# Side-chain replacements in a nanobody against a Ureaplasma DUF2188 protein

The starting design was a 121-residue nanobody set against strands and adjoining loops of a DUF2188 domain-containing protein from Ureaplasma, possibly a single domain of it. All structures and outcomes were computed rather than measured, with each change in binding reflecting how a structure predictor judged that variant's interface.

Target sequence: MATVAKKSTTKTQSTEKAAPKPTYYLSPYGDKGWKIMKRGGVRVTKVFKTKKEALEYSKTLCKNQEAVIFIQRKDGSFQDVKNYRDE

Starting nanobody: QVQLVESGGRLVQTGGSLRLSCAASGDLSNVVEFGWFRQAPGKEREFVAAISWRDGSPYYADSVAGRFTISRDNAKNTVALQMNSLKPEDTAIYYCAAVVKRRGRPITNYWGQGTQVTVSS

This is the structural model for those sequences.
Amino acid sequence: MATVAKKSTTKTQSTEKAAPKPTYYLSPYGDKGWKIMKRGGVRVTKVFKTKKEALEYSKTLCKNQEAVIFIQRKDGSFQDVKNYRDE
Amino acid sequence: QVQLVESGGRLVQTGGSLRLSCAASGDLSNVVEFGWFRQAPGKEREFVAAISWRDGSPYYADSVAGRFTISRDNAKNTVALQMNSLKPEDTAIYYCAAVVKRRGRPITNYWGQGTQVTVSS
């Protein structure tokens, strides 16, 4: 009987922080992509090929955490701010 | 209305440091964030850094993270950008911006007139 060994994924433990209510940015990533990143974080929360996908993901993310998200255009200027704390 | 005036841009050598300042005036009651942007000749304007006006938390573009620090002084209504380990590709006109959000309204971005930073080889 063959045993399938699953490798453990190495995780960085230094990402945990005591922080005020979270704020996110939806920003350009590379030539064509988009990222969502927590303000004060050290790594990207998630990368997307399209802004539409990023926006859809951001709704669930920010509603669940009562977060604010700043939405940037391709040039990095701010297009919108959505506040899910008041819901 | 928000008025923004940048200062501190000048010529520096690669590896050098420079501090920019932005003085804000007018109606700041709905400003949610200040930021720095830059535009090099022949290129589109790009984001550099932002700071929450409420709590001072910063956010940086990948190209400047670890080298630049944005800060604020709420008492003086100023925002600063400390720029270390400067590279020739940091050469640009640097603009201060204020992001205003009123409930139920689209945001408004206010811009200063810019300050020139030139980094020589």
């Amino acid at each position: 009987m063959a045993t399938v060994a699953k490798k453990s994924t190495t995780k960085t433990q230094s990402t945990e922080k005591a922080a005020p209510k979270p704020t996110y940015y939806l920003s350009p990533y590379g030539d064509k992509g988009w990222k969502i990143m927590k303000r004060g974080g050290v790594r990207v929360t998630k990368v997307f090929k399209t802004k539409k996908e990023a926006l859809e993901y951001s709704k669930t993310l920010c509603k669940n955490q009562e977060a604010v998200i700043f939405i940037q255009r391709k040039d990095g200027s701010f297009q919108d701010v959505k506040n899910y704390r008041d819901e | 209305q928000v008025q923004l005036v940048e200062s501190g841009g000048r010529l520096v050598q690669t590896g050098g440091s420079l501090r920019l300042s932005c003085a804000a005036s007018g109606d700041l009651s709905n400003v949610v964030e200040f930021g720095w942007f830059r535009q090099a000749p022949g290129k589109e304007r790009e984001f550099v850094a932002a700071i929450s006006w409420r709590d001072g938390s910063p956010y940086y573009a990948d190209s400047v993270a670890g080298r630049f620090t944005i800060s604020r002084d709420n008492a003086k209504n100023t925002v600063a950008l400390q720029m270390n380990s400067l590279k020739p590709e940091d050469t640009a006109i640097y603009y201060c911006a204020a992001v205003v959000k009123r409930r139920g309204r689209p945001i408004t971005n206010y811009w200063g007139q810019g300050t020139q930073v030139t980094v020589s080889s």

Numbering is sequential along each chain, not by an antibody scheme. The nanobody gathered framework residues Phe37 and Phe47 and CDR3 residues Val99 and Ile107 around the target's loop residue Phe78. In CDR1, Val32 rested on target Phe70, while Glu33 hydrogen-bonded to target Tyr25 and formed a salt bridge with target Arg39. Tyr59 of CDR2 lay against the target's strands, and framework Asp62 paired with target Lys35.

Every replacement below is in the nanobody. Each variant was made from and compared with the baseline, the best design up to that point.

## 1. Ser57 to Thr, Pro58 to Leu and Ile107 to Pro

The modelled interface deteriorated sharply. In CDR2, Ser57 had rested on target Arg39 with Pro58 at the fringe, while Ile107 had covered the target from Phe78 to Val81. Proline may have disrupted that broad CDR3 contact, but the variant could not be placed reliably, and the three effects could not be separated.

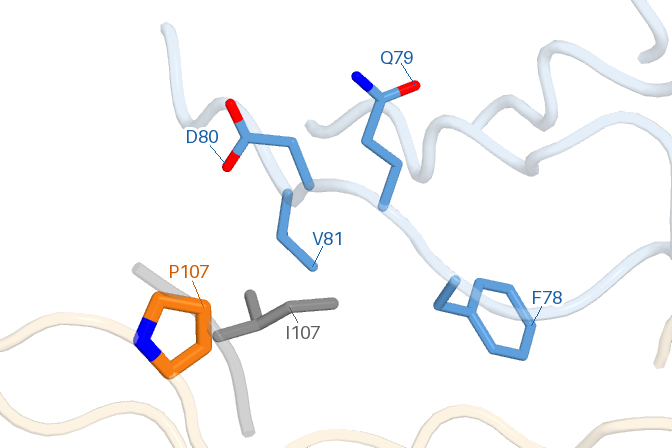
Ile107 to Pro laid onto the baseline pose beside target Phe78 to Val81, with the old side chain gray, the new one orange and target residues blue. Dashes in these pictures mark polar contacts in a single prediction; the discussion ignores those that don't recur across predictions.

## 2. Ala50 to Pro, Ser57 to Ile and Asn109 to Ile

The modelled interaction got weaker, and its geometry became uncertain. Ala50 in CDR2 had only grazed target Tyr25 and Phe78. Isoleucine added bulk at 57 and, at 109 in CDR3, could not reproduce asparagine's hydrogen bond to the target's Phe78 backbone. Any of the three might have been responsible.

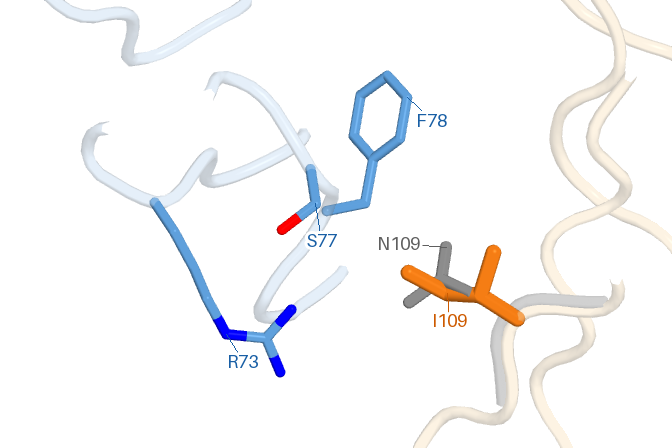
Asn109 to Ile laid onto the baseline pose, with target Arg73, Ser77 and Phe78.

## 3. Val32 to Ile and Asn109 to Ser

This pair improved the modelled interface and became the baseline. Ile32 stayed on target Phe70, perhaps covering the ring better with its extra carbon. Ser109 gave up the backbone hydrogen bond and only brushed target Phe78, and the nanobody's Phe47 lost contact with that residue too. The contacts did not explain the gain, but the hydrogen bond appeared dispensable.

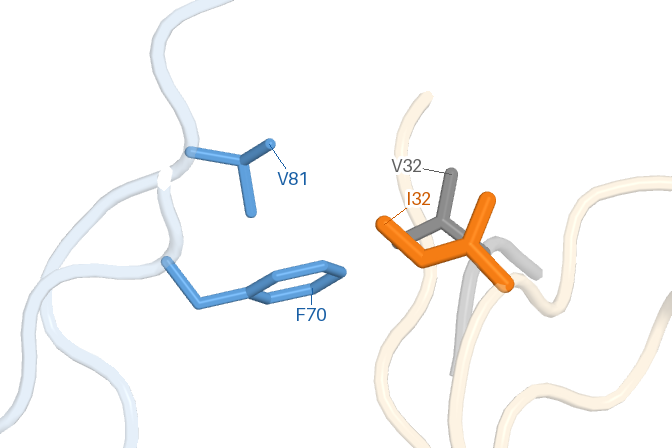
Val32 to Ile, with target Phe70 and Val81.

## 4. Glu33 to Lys and Ser109 to Thr

The modelled interaction became much weaker, leaving no dependable pose. Glu33 had lain against target Tyr25 and Phe70 while pairing with Arg39. Reversing its charge would replace that attraction with repulsion, a likelier cause than the methyl group added at the peripheral position 109.

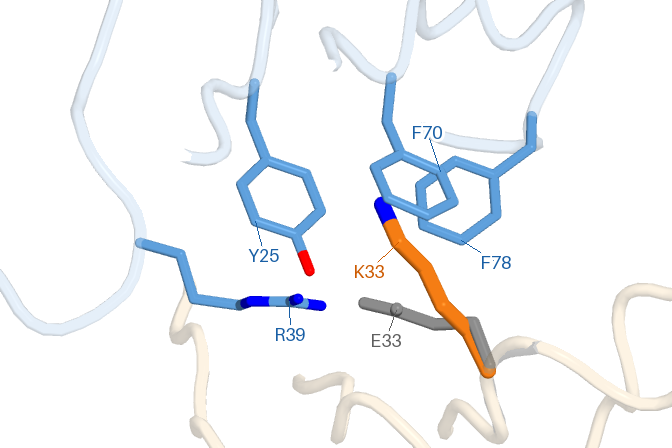
Glu33 to Lys laid onto the baseline pose, with target Tyr25, Arg39, Phe70 and Phe78.

## 5. Ile32 to Glu and Ser109 to Arg

A large deterioration of the modelled interface followed. Glu32 still reached target Phe70, but brought a charge to a nonpolar contact. Arg109 restored a hydrogen bond to the target's Phe78 backbone while approaching the similarly positive target Arg73. Either charge could have been costly.

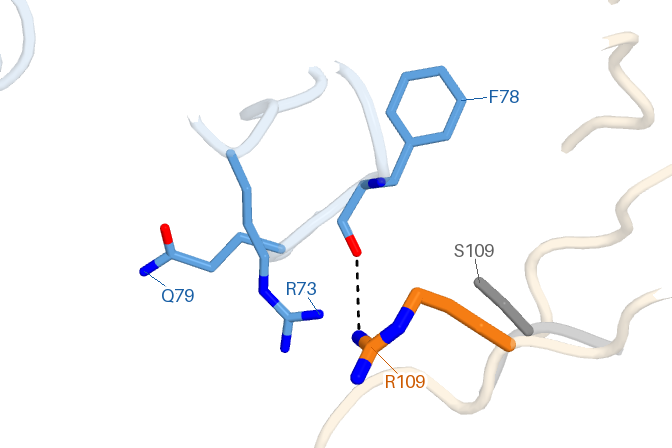
Ser109 to Arg, with target Arg73, Phe78 and Gln79.

## 6. Glu33 to Arg, Asp55 to Gly and Ile107 to Leu

The modelled interaction weakened greatly, and no trustworthy placement emerged. Position 33 again turned positive, and CDR2 lost Asp55, which had been just within reach of target Arg39. Removing both acids near that arginine was a plausible cause, although leucine might also have fitted target Phe78 to Val81 less well.

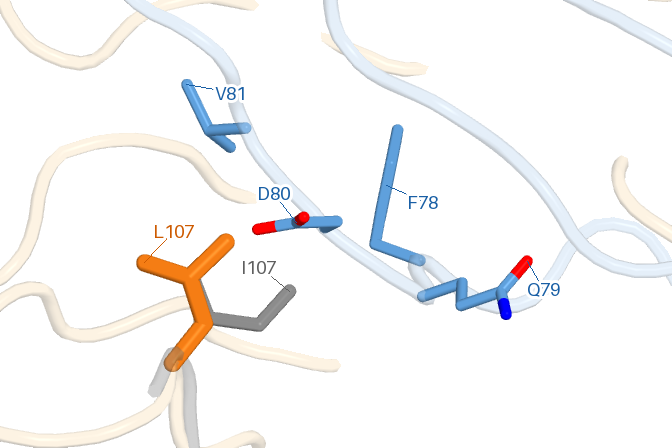
Ile107 to Leu laid onto the baseline pose, with target Phe78, Gln79, Asp80 and Val81.

## 7. Ser57 to Lys

This replacement alone made the modelled interface deteriorate markedly. Lysine touched target Arg39, as serine had, but the nanobody shifted. A long, positive side chain probably suited this spot poorly in both size and charge.

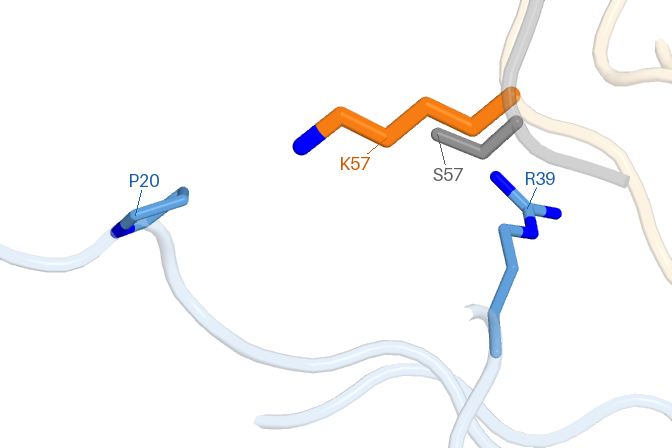
Ser57 to Lys, with target Pro20 and Arg39.

## 8. Pro58 to Leu

The modelled interaction got far weaker, with no reliable binding geometry. Pro58 had only skimmed target Arg39 and Gly40, so lost contacts explained little. Proline restricts the backbone and may have held CDR2 in shape. This replacement could also have accounted for the result of variant 1.

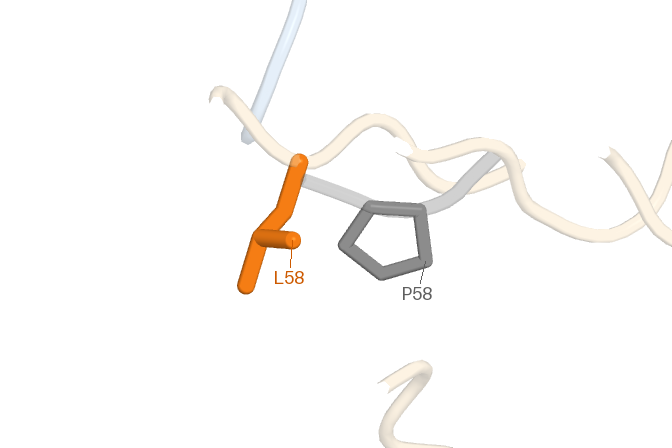
Pro58 to Leu, with no target residue close enough to be drawn.

## 9. Asn30 to Tyr, Ile32 to Leu and Ser57 to Ala

The modelled interaction got stronger, and all three replacements were carried forward. Position 30 in CDR1 had no consistent target contact before or after. Leu32 remained on target Phe70, Ala57 remained on target Arg39, and the nanobody's Phe47 regained contact with target Phe78. Subtly better nonpolar packing may have helped, though no single replacement could be credited.

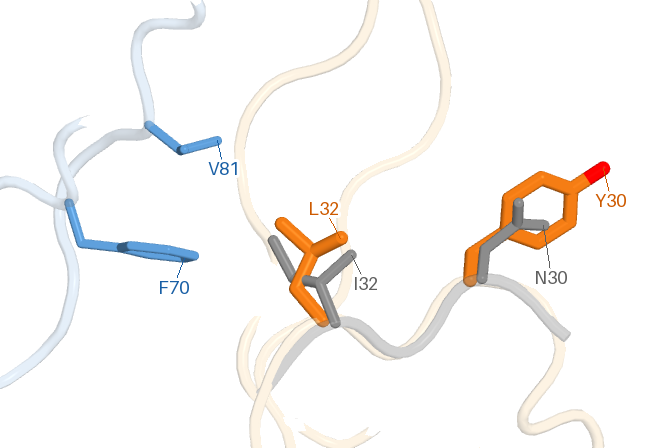
Ile32 to Leu and Asn30 to Tyr, with target Phe70 and Val81.

## 10. Leu32 to Ile, Glu33 to Thr and Val99 to Ile

Here the modelled interface deteriorated severely, and the pose was unresolved. Isoleucine at 32 had been accommodated earlier, which pointed toward the other replacements. Threonine lacked the charge that had linked Glu33 to target Arg39, and enlarging Val99 could have crowded target Phe78.

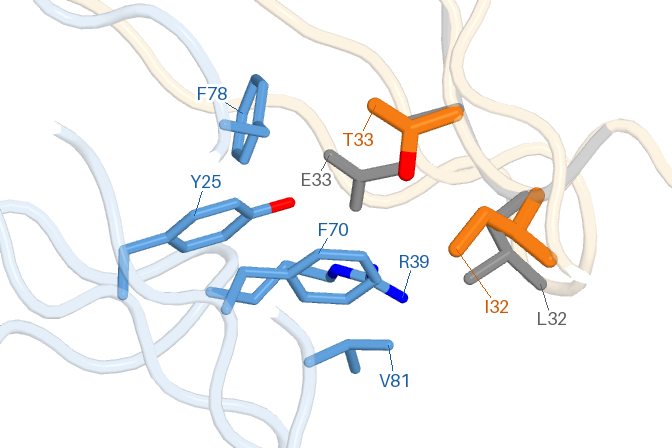
Glu33 to Thr and Leu32 to Ile laid onto the baseline pose, with target Tyr25, Arg39, Phe70, Phe78 and Val81.

## 11. Tyr59 to Phe

The result was a much weaker modelled interaction. The ring still lay on target Tyr25 and Met37 and now touched Arg39, but the hydrogen bond to target Ser27 was gone. Since only a hydroxyl had been removed, that bond was probably an important anchor.

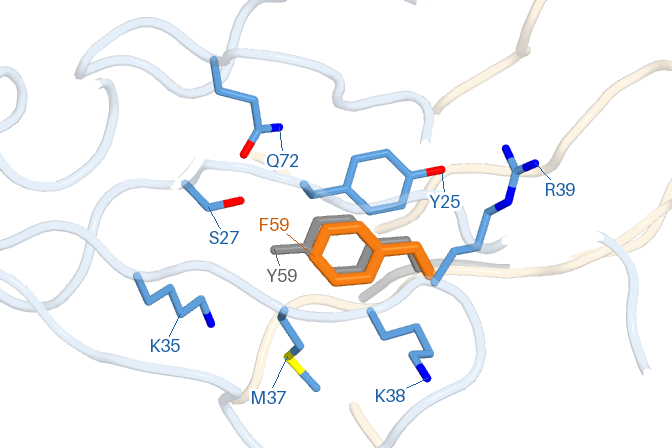
Tyr59 to Phe, with nearby target residues including Tyr25, Ser27, Met37 and Arg39.

## 12. Tyr59 to Leu

The modelled interface deteriorated heavily. Leucine touched target Tyr25 and Arg39 but lost Met37 and the bond to Ser27. The nanobody shifted: its Trp111 met target Ser77, its Phe37 left that residue, and its Phe47 lost both target Gly76 and a backbone hydrogen bond to Asp75. Tyrosine thus seemed to help position the framework as well.

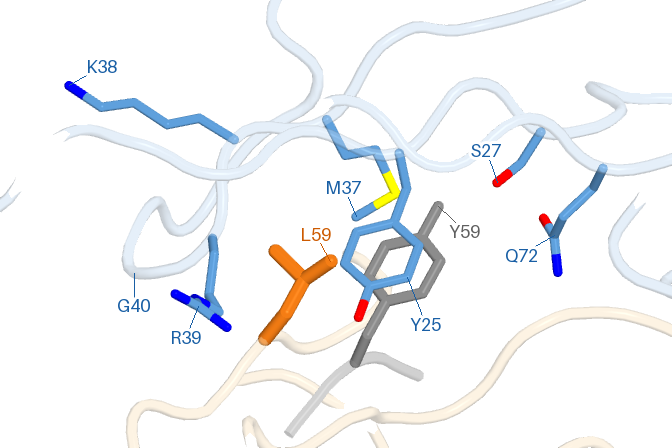
Tyr59 to Leu, with nearby target residues including Tyr25, Ser27, Met37 and Arg39.

## 13. Ser52 to Gln and Pro58 to Tyr

Together these greatly weakened the modelled interaction, and no convincing pose remained. In this baseline, Ser52 of CDR2 hydrogen-bonded to target Arg39, and Pro58 made a backbone hydrogen bond with target Gly40. Larger residues may have crowded this loop, and the loss of proline may again have altered the shape of CDR2.

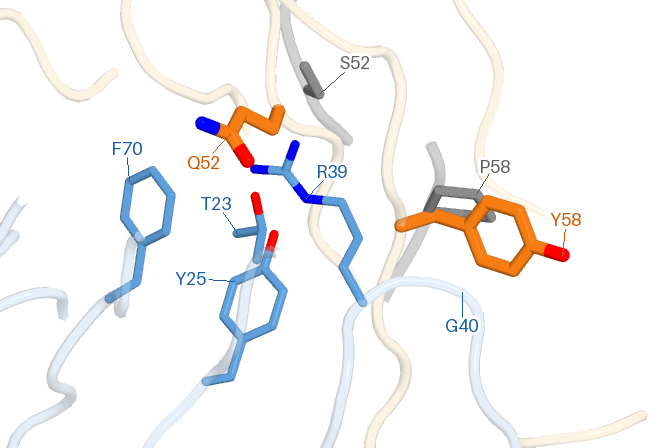
Pro58 to Tyr and Ser52 to Gln laid onto the baseline pose, with target residues including Tyr25, Arg39 and Gly40.

## 14. Glu33 to Phe, Tyr59 to Val and Lys101 to Trp

The modelled interface suffered a steep deterioration, and the variant could not be positioned with confidence. The side chains that had bonded to target Tyr25, Arg39 and Ser27 were replaced by nonpolar ones, which probably sufficed. Lys101 in CDR3 had rested on target Val81, and the effect of tryptophan there remained unknown.

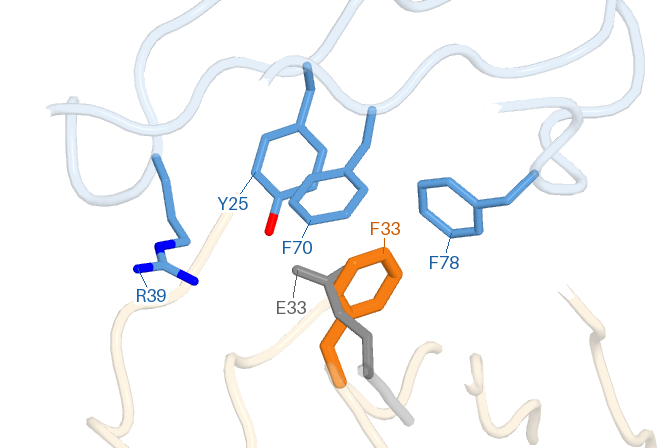
Glu33 to Phe, with target Tyr25, Arg39, Phe70 and Phe78.

## 15. Ala50 to Ile, Ser52 to Gly and Lys101 to Leu

The modelled interaction was far weaker. Ile50 kept alanine's contact with target Phe78 and added Tyr25, but the nanobody's Phe47 came away from Phe78, possibly through crowding. Gly52 lost the hydrogen bond to target Arg39, and Leu101 no longer held target Val81. The contacts alone could not show which change mattered.

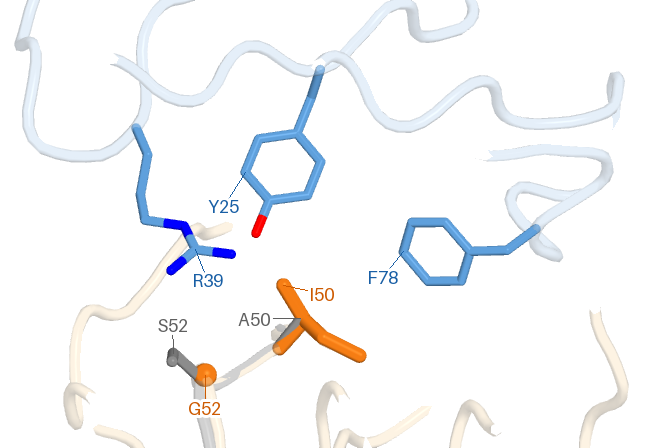
Ala50 to Ile and Ser52 to Gly, with the baseline nanobody laid onto the new pose beside target Tyr25, Arg39 and Phe78.

## 16. Tyr30 to Arg, Glu33 to Pro and Ala57 to Ser

The modelled interface deteriorated drastically, without a credible pose. Tyr30 had made no lasting contact, and serine at 57 had served beside target Arg39 in earlier baselines. Suspicion therefore fell on Pro33, which removed the carboxylate serving target Tyr25 and Arg39 and could have distorted CDR1.

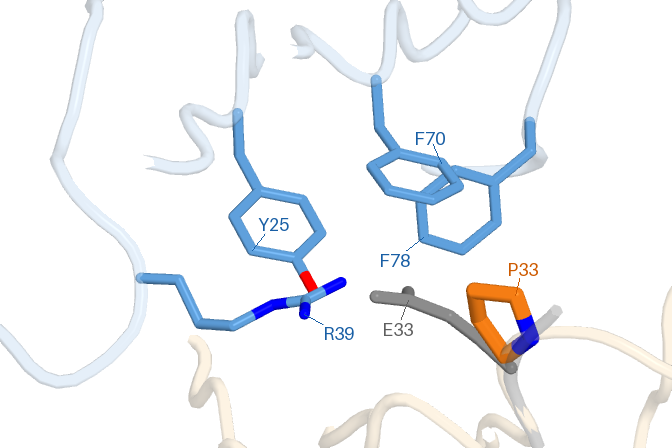
Glu33 to Pro laid onto the baseline pose, with target Tyr25, Arg39, Phe70 and Phe78.

## 17. Ser52 to Gly

The modelled interface improved, and this variant became the baseline. Glycine gave up the hydrogen bond to target Arg39, retaining only a faint contact. The nanobody's Glu33 gained contact with target Phe78, while its Phe47 lost the backbone bond to target Asp75. Extra room or flexibility may have let the surfaces settle together. This also suggested that Ile50, Leu101 or both had caused the decline in variant 15.

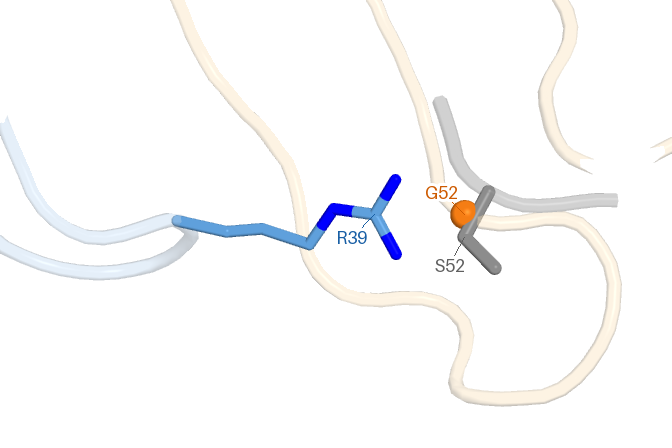
Ser52 to Gly, with target Arg39.

## The resulting design

Variant 17 was the overall best, with a confidently predicted interface and a far stronger modelled interaction than the start. It carried Tyr30, Leu32, Gly52, Ala57 and Ser109.

Final nanobody: QVQLVESGGRLVQTGGSLRLSCAASGDLSYVLEFGWFRQAPGKEREFVAAIGWRDGAPYYADSVAGRFTISRDNAKNTVALQMNSLKPEDTAIYYCAAVVKRRGRPITSYWGQGTQVTVSS

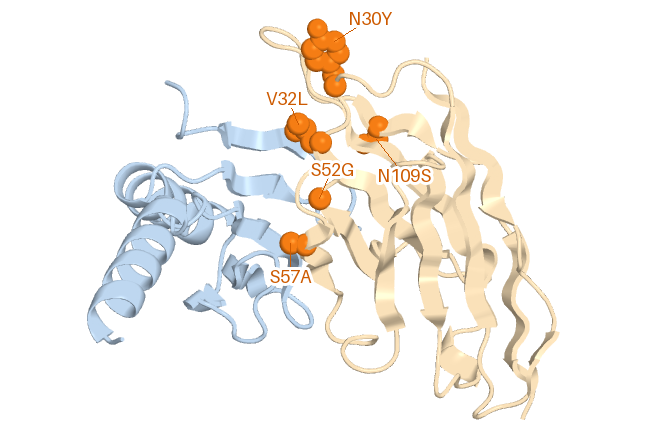
The whole final complex, with the target pale blue, the nanobody pale orange and side chains that differ from the start as orange spheres.

## What this target wanted from a binder

The predictions favored nonpolar cover for target Phe78, supplied by the nanobody's Phe37, Phe47, Val99 and Ile107. Leu32 covered target Phe70 and Val81, with Lys101 also resting on Val81.

They also favored specific polar partners. Tyr59 appeared to need its hydroxyl for target Ser27. Glu33 served target Tyr25 and Arg39, and every variant replacing it fared far worse, though it was never changed alone. In the final design, the nanobody's Asp55 also paired with target Arg39, and its Asp62 with target Lys35.

Around target Arg39 and Gly40, the predictions preferred small residues at nanobody positions 52 and 57, and proline at 58. They argued against bulk or positive charge near that arginine and, less certainly, against a charge at 32, a large residue at 50 or arginine at 109. Hydrogen bonds were not equally valuable: the modelled interface improved without those from positions 52 and 109, but deteriorated sharply without the one from Tyr59.